# Testing replacements in a minibinder against Mu-like prophage FluMu protein gp41

The target is Mu-like prophage FluMu protein gp41 from *Luteibacter yeojuensis*.

Target sequence: MNMEATKLDMEITGQLAVGLPHNGMRHREFVLRAALAGDTIGAQLAYPDGPYSLIAVDQLRRQLVRVGTIPLEQITTDYLSRELLDLDYKVIQAAERRLEKKLMQASAESSTGDASNTSSSVTATD

Starting binder sequence: MTLKEAEDENIRKSRKLRRLLAANAGDPEKVRRLSEEYADLFLKSFAKMKRASEEEAARAENQ

Backbone model:
């Protein structure tokens, strides 16, 4: 019954500054999940000749769980390339980095527990 | 590393995996093993491209 701290804790909710236009409305709320190996591999297989910018947008598309009420089928890599403002792309990147930092913090706490002689414990010689 | 260098590395890995998958399309287990073997490489390659892209964008903003 400790399944509540599973993959679903690897999501983050955020708000775009301007938002994506759909049906005359701007959708600002989004849910982003952590990148999985399959997302990265899938994006690279979809755009095997690159450029990185297309691979990155396609990976972002795979990580977007929701953007407002926009049907996920319409949130394609092409749609994002045309409609997502650069500043909103940076907002999503910042959200991803915050999520990654939280996951790294959790991993570091586990690694610090396993390696209690790490810099915080071992560097007690400072 | 430049973004172009990281992209070139990634393209070579992607092309190699695509050929291996095509050559083994009739063997689902081998396809899965190949995908797992390349997963770490793709994660590292993507991270290199992402870092290089962000650094270039930051430099462009300072210009």
């Amino acid at each position: 019954m400790n399944m509540e701290a599973t993959k679903l804790d690897m999501e983050i909710t955020g708000q775009l500054a301007v938002g994506l236009p759909h049906n005359g409305m701007r959708h600002r709320e989004f849910v982003l999940r952590a990148a999985l190996a399959g997302d990265t591999i899938g994006a690279q297989l979809a755009y095997p000749d690159g450029p990185y910018s297309l691979i990155a947008v396609d990976q972002l598309r795979r990580q977007l769980v929701r953007v407002g009420t926009i049907p996920l089928e319409q949130i394609t890599t092409d749609y994002l390339s045309r409609e997502l403002l650069d500043l909103d792309y940076k907002v999503i990147q910042a959200a991803e980095r915050r999520l990654e930092k939280k996951l790294m913090q959790a991993s570091a706490e586990s690694s610090t527990g396993d390696a209690s002689n790490t810099s915080s414990s071992v560097t007690a010689t400072d | 590393m430049t973004l172009k260098e990281a992209e070139d590395e990634n393209i070579r890995k992607s092309r190699k995996l695509r050929r291996l998958l095509a050559a083994n399309a009739g063997d689902p287990e081998k396809v899965r093993r190949l995908s797992e073997e390349y997963a770490d490489l793709f994660l590292k390659s993507f991270a290199k491209m992402k870092r290089a892209s962000e650094e270039e964008a930051a430099r462009a903003e300072n210009q």

All structures here are computed rather than measured, so every effect on binding is a prediction.

## E7V

The predicted effect of E7V on binding is unfavorable. In the binder's first helix, E7 rests against target Y52 and hydrogen-bonds to its backbone. The mutant cannot be placed reliably on the target, perhaps because valine's short, nonpolar side chain cannot make that bond. The starting design remains the running best.

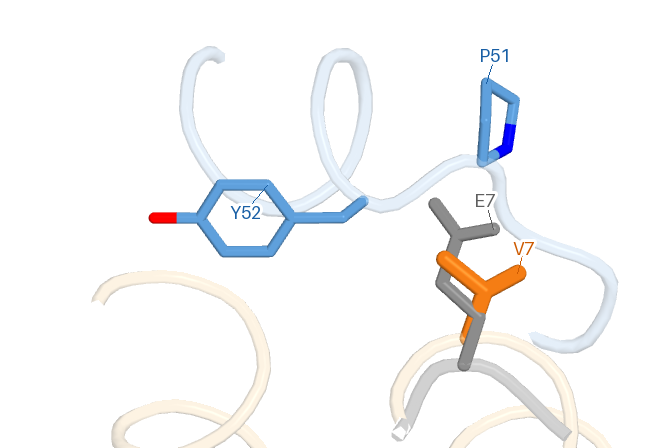
E7V is overlaid on the earlier pose, with the old side chain gray, the new one orange and target P51 and Y52 blue. Only one of the repeated predictions is pictured each time, with dashes for its possible hydrogen bonds; the text goes by what most predictions agree on, which may be fewer bonds.

## L43V, F46E and S53F

Applied together, L43V, F46E and S53F are predicted to hinder binding. In the binder's second helix, L43 contacts target A37 and T40, F46 nestles among target T40, Y52, I55, A56 and Q59, and S53 meets target Y52. No convincing complex emerges for the mutant, which is dropped. Burying a charge in place of the phenyl ring is a plausible cause, but its effect is not isolated.

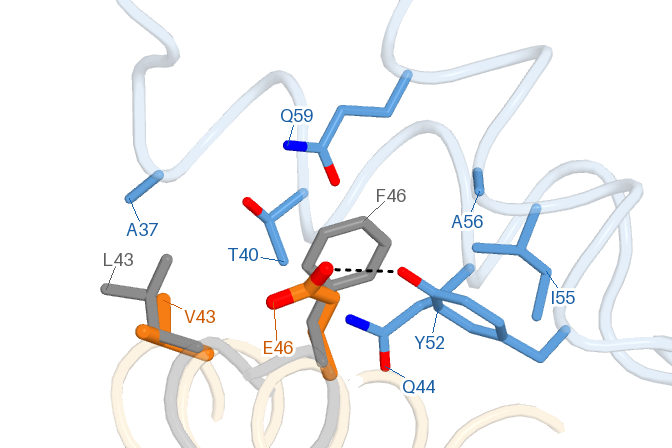
F46E and L43V are shown with target A37, T40, Y52, I55 and their neighbors.

## E61D

The models suggest that E61D leaves affinity about where it was. Near the binder's C-terminus, E61 forms a salt bridge with target K90, whereas the shorter aspartate finds no lasting partner. That bridge appears to contribute little. The running best keeps E61.

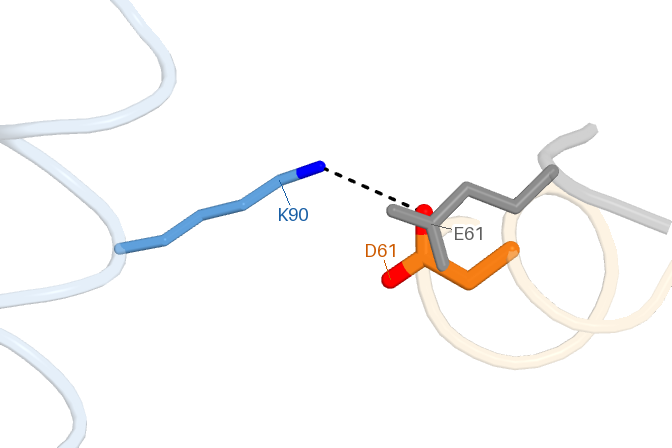
E61D is shown with target K90.

## D40E, F42Y and M49W

For D40E, F42Y and M49W, all in the second helix, the computed effect on binding is unfavorable. Binder D40 has no stable contact, F42 lies against target I41 and Q44, and M49 leans on target Y52. The mutant's position is uncertain, and it is set aside. The larger aromatics may crowd the interface, though no single replacement can be blamed.

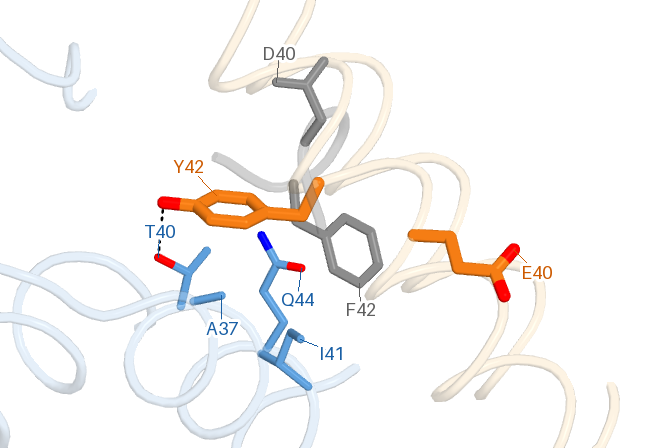
F42Y and D40E appear with target A37, T40, I41 and Q44.

## N10V

In this binder, N10V is predicted to be detrimental to binding. N10, in the first helix, hydrogen-bonds to target Q44, and with valine there the binder has no dependable pose. Valine probably deprives the target's amide of a polar partner, and N10 stays.

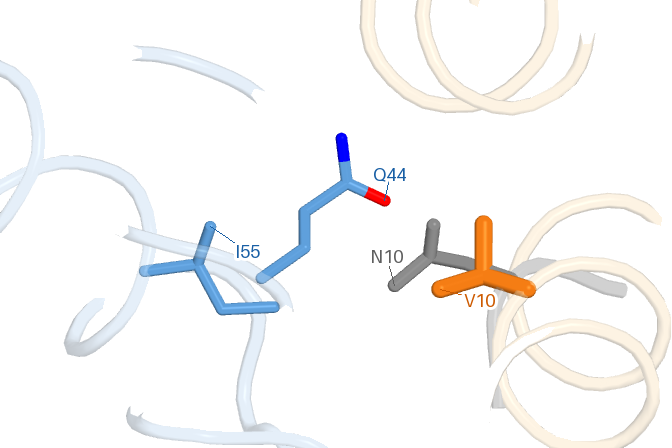
N10V is superimposed on the earlier pose beside target Q44 and I55.

## K50Y

It would seem from the models that K50Y lowers affinity. From the binder's second helix, K50 lies against target Y52 and forms salt bridges with target E96 and E100. The mutant has no well-defined placement and is discarded. A rigid, neutral ring may fit poorly where a flexible, charged chain sits, although shape and charge cannot be separated here.

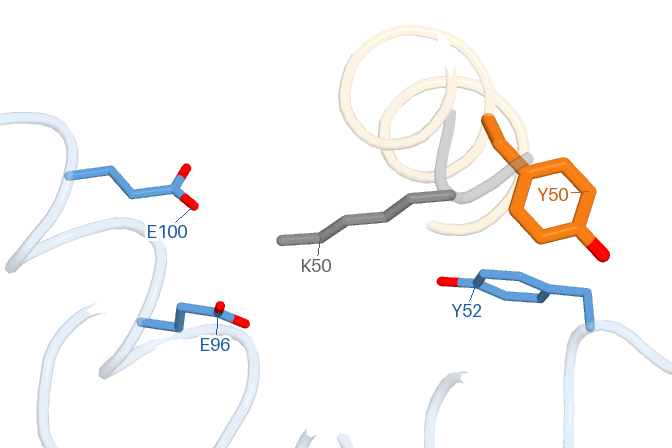
K50Y is laid onto the earlier pose with target Y52, E96 and E100.

## I11L, K50A and E54D

The binding prediction for I11L, K50A and E54D is unfavorable. In the running best, I11 contacts target D49, K50 engages target Y52 and the two glutamates, and E54 grazes target Q93. The mutant yields no trustworthy complex and is not kept. Alanine cannot match lysine's reach, which may matter, but the other replacements could also contribute.

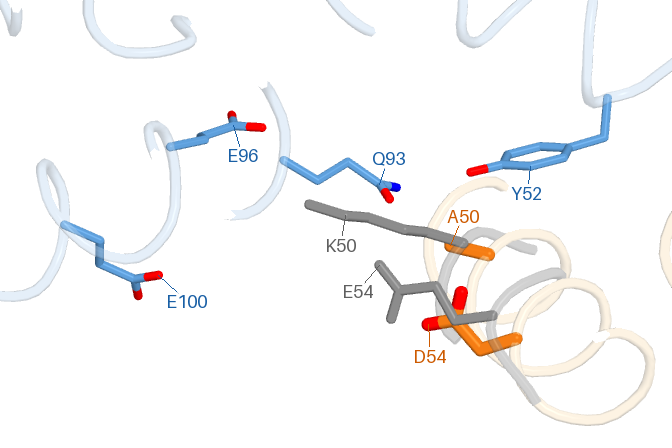
K50A and E54D are drawn with target Y52, Q93, E96 and E100.

## M49H

On its own, M49H is predicted to harm binding. Binder M49 presses against target Y52, while the histidine mutant cannot be positioned with confidence. Methionine's pliable, nonpolar chain may follow the tyrosine surface better than a polar ring does. M49 is retained.

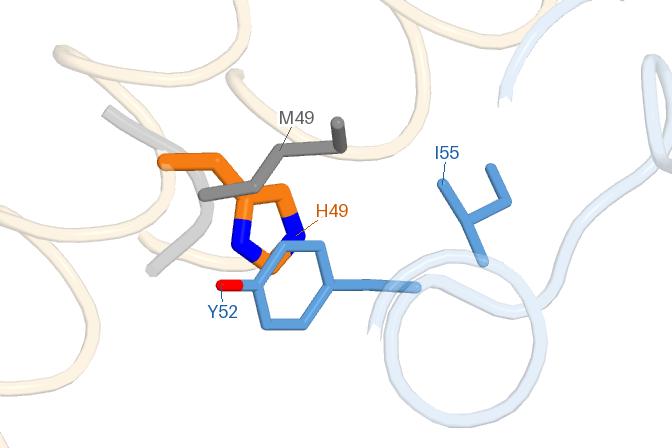
M49H is shown beside target Y52 and I55.

## R18K

R18K appears to leave predicted affinity about the same. In the binder's first helix, R18 rests on target P48, whereas lysine only brushes target L45 and P48. Binder K50 also loses its salt bridge to target E96, suggesting that this pairing is dispensable. The starting design is still the running best.

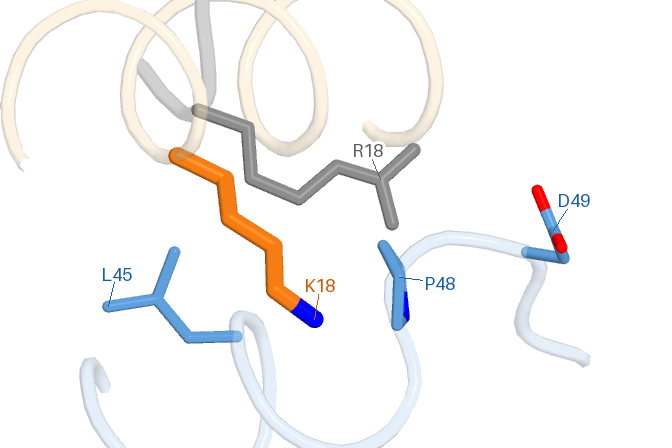
R18K appears with target L45, P48 and D49.

## F42L

The predicted effect of F42L on binding is strongly favorable. Like phenylalanine, leucine at this second-helix position contacts target I41 and Q44, and the backbone hydrogen bond to Q44 persists. Elsewhere, binder L17 gains contact with target L45, while the bridge from binder K50 to target E96 disappears.

A smaller hydrophobic side chain may let the helices settle more snugly against the target. That reading also fits the poorer result of the mutant containing the bulkier F42Y. F42L is carried forward as the running best.

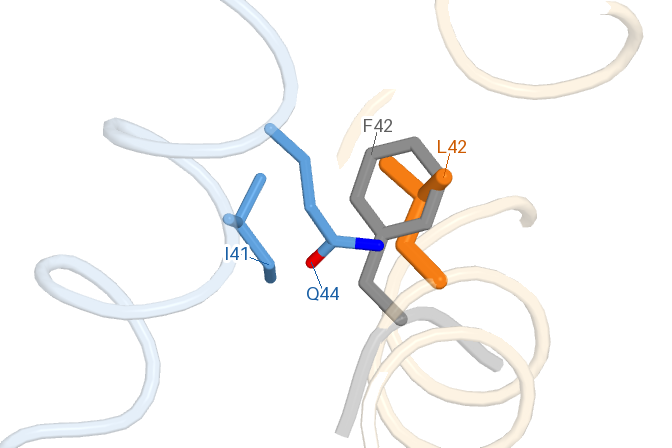
F42L is shown with target I41 and Q44.

## R15P, L17K and R18Q

Applied to the new running best, R15P, L17K and R18Q are predicted to be highly detrimental to binding. Binder R15 forms a salt bridge with target D49, while L17 and R18 contact target L45 and P48, respectively. The mutant lacks a credible pose and is rejected. Proline may distort the first helix, lysine brings charge to a hydrophobic contact, and glutamine has less reach than arginine. Any of these could contribute.

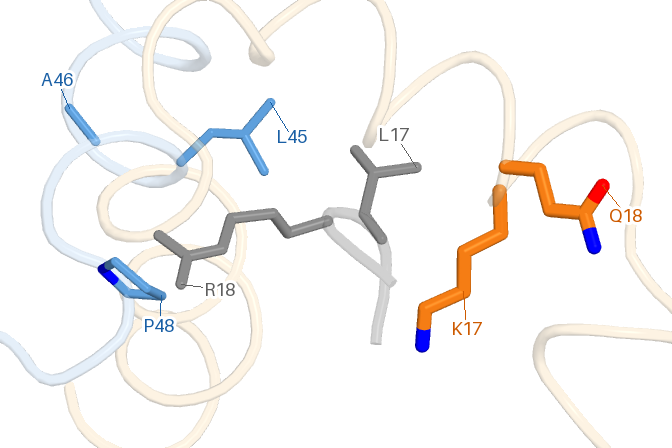
R18Q and L17K are overlaid on the earlier pose near target L45, A46 and P48.

## L17V, A39S and M49N

Together, L17V, A39S and M49N seem to leave modeled affinity far lower. Binder L17 meets target L45, A39 skims target I41, and M49 lies on target Y52. The mutant's placement is unresolved, so the running best stands. Each replacement shrinks a nonpolar side chain or makes it polar, which may weaken hydrophobic packing on both helices.

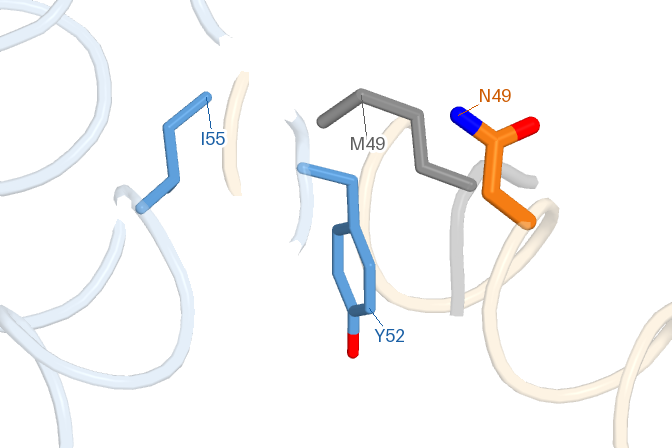
M49N is superimposed on the earlier pose with target Y52 and I55.

## S35T

For S35T, the computed effect on binding is favorable. Neither serine nor threonine at this position in the binder's second helix touches the target consistently, so the contacts do not explain the gain. S35T joins F42L in the running best.

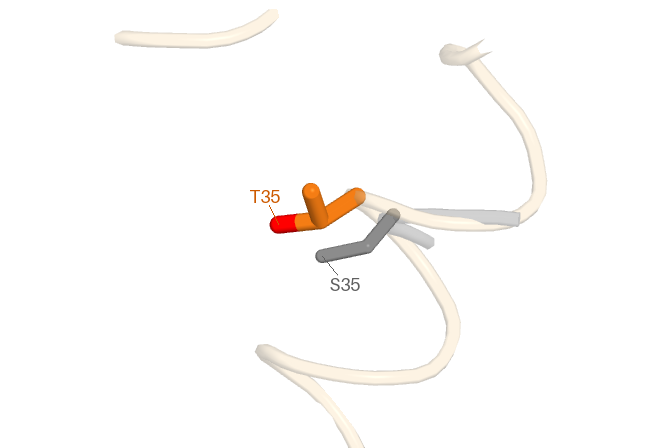
S35T is shown with no target residue near enough to draw.

## S14M, L43I and K50M

In combination, S14M, L43I and K50M are predicted to impair binding severely. Binder S14 sits against target P48, L43 against target A37, T40 and I41, and K50 against target Y52. No reliable arrangement is found for the mutant, and it is dropped. Methionine may be too large at position 14, or isoleucine's branch near the backbone may fit poorly at 43. Losing the lysine could matter too.

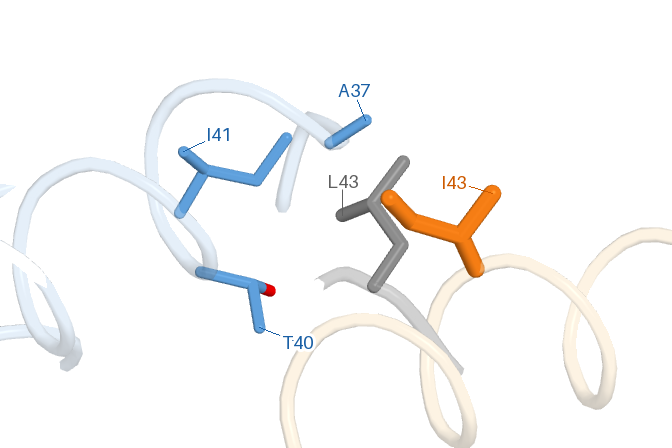
L43I is drawn with target A37, T40 and I41.

## R59E

It would seem that R59E leaves predicted affinity essentially unchanged. Neither side chain, late in the binder's second helix, holds a contact with the target, which may be why reversing the charge is tolerated. The running best keeps R59.

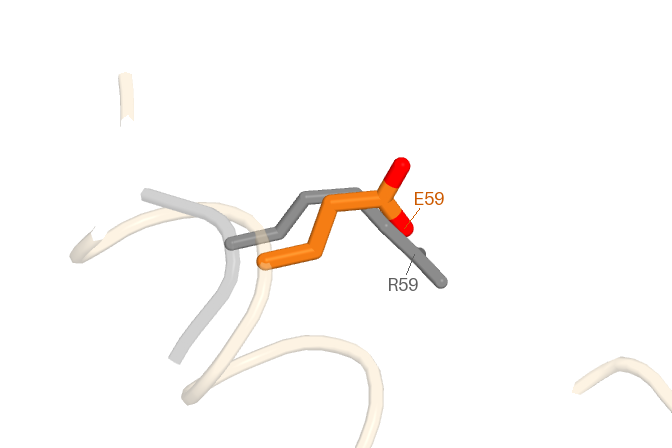
R59E is shown with no target residue close enough to include.

## I11V, A22E and P28E

The binding prediction for I11V, A22E and P28E is favorable. In the binder's first helix, V11 keeps isoleucine's contact with target D49. Binder positions 22 and 28 make no persistent target contact before or after. The contacts offer no clear explanation, and no replacement can be credited alone. All three enter the running best.

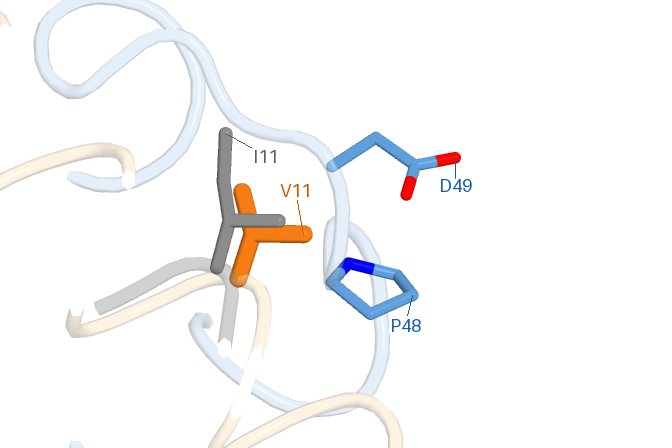
I11V appears beside target P48 and D49.

## The final design

The overall best design carries I11V, A22E, P28E, S35T and F42L. It is predicted to bind far better than the starting design, and its interface is modeled with confidence.

Final binder sequence: MTLKEAEDENVRKSRKLRRLLEANAGDEEKVRRLTEEYADLLLKSFAKMKRASEEEAARAENQ

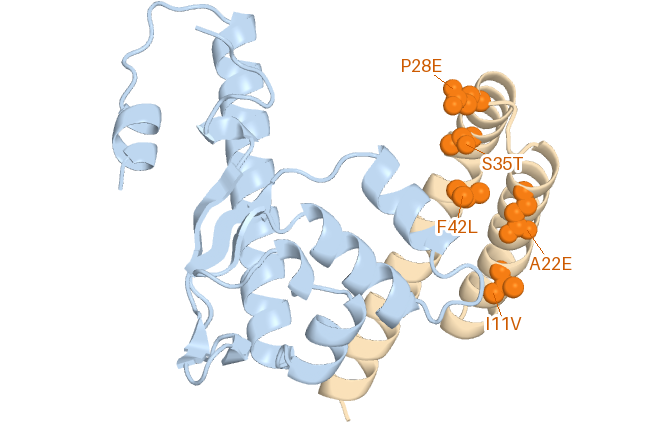
The final complex shows the target in pale blue and the binder in pale orange, with side chains that differ from the start as orange spheres.

## What the predictions favor against this target

The predictions favor a hydrophobic face on the binder's second helix. Binder L42 covers target I41 and Q44, L43 covers target A37, T40 and I41, and F46 reaches target T40, Q44, Y52, I55 and Q59. Leucine in place of phenylalanine at 42 is the clearest single gain. Support for keeping L43 and F46 comes from their contacts and from combined replacements, so it is less direct.

Target Y52 is surrounded by binder L3, E7, F46, M49, K50 and S53. Single replacements favor glutamate over valine at 7, methionine over histidine at 49 and lysine over tyrosine at 50, suggesting that long, flexible side chains suit those positions.

Along the first helix, the favored design mixes polar and nonpolar contacts. Binder E7 and R18 hydrogen-bond to the target backbone at Y52 and L45, N10 bonds to target Q44, and R15 pairs with target D49. Binder V11, the small S14 and the hydrophobic L17 rest on target D49, P48 and L45, respectively.

The predictions argue against trading the hydrogen-bonding side chains at binder positions 7 and 10 for valine. More tentatively, they discourage extra bulk at 14 and 42 and charge at 17 and 46. Salt bridges to target K90 and E96 appear expendable, while positions outside the interface, such as binder 35, can still improve predicted binding.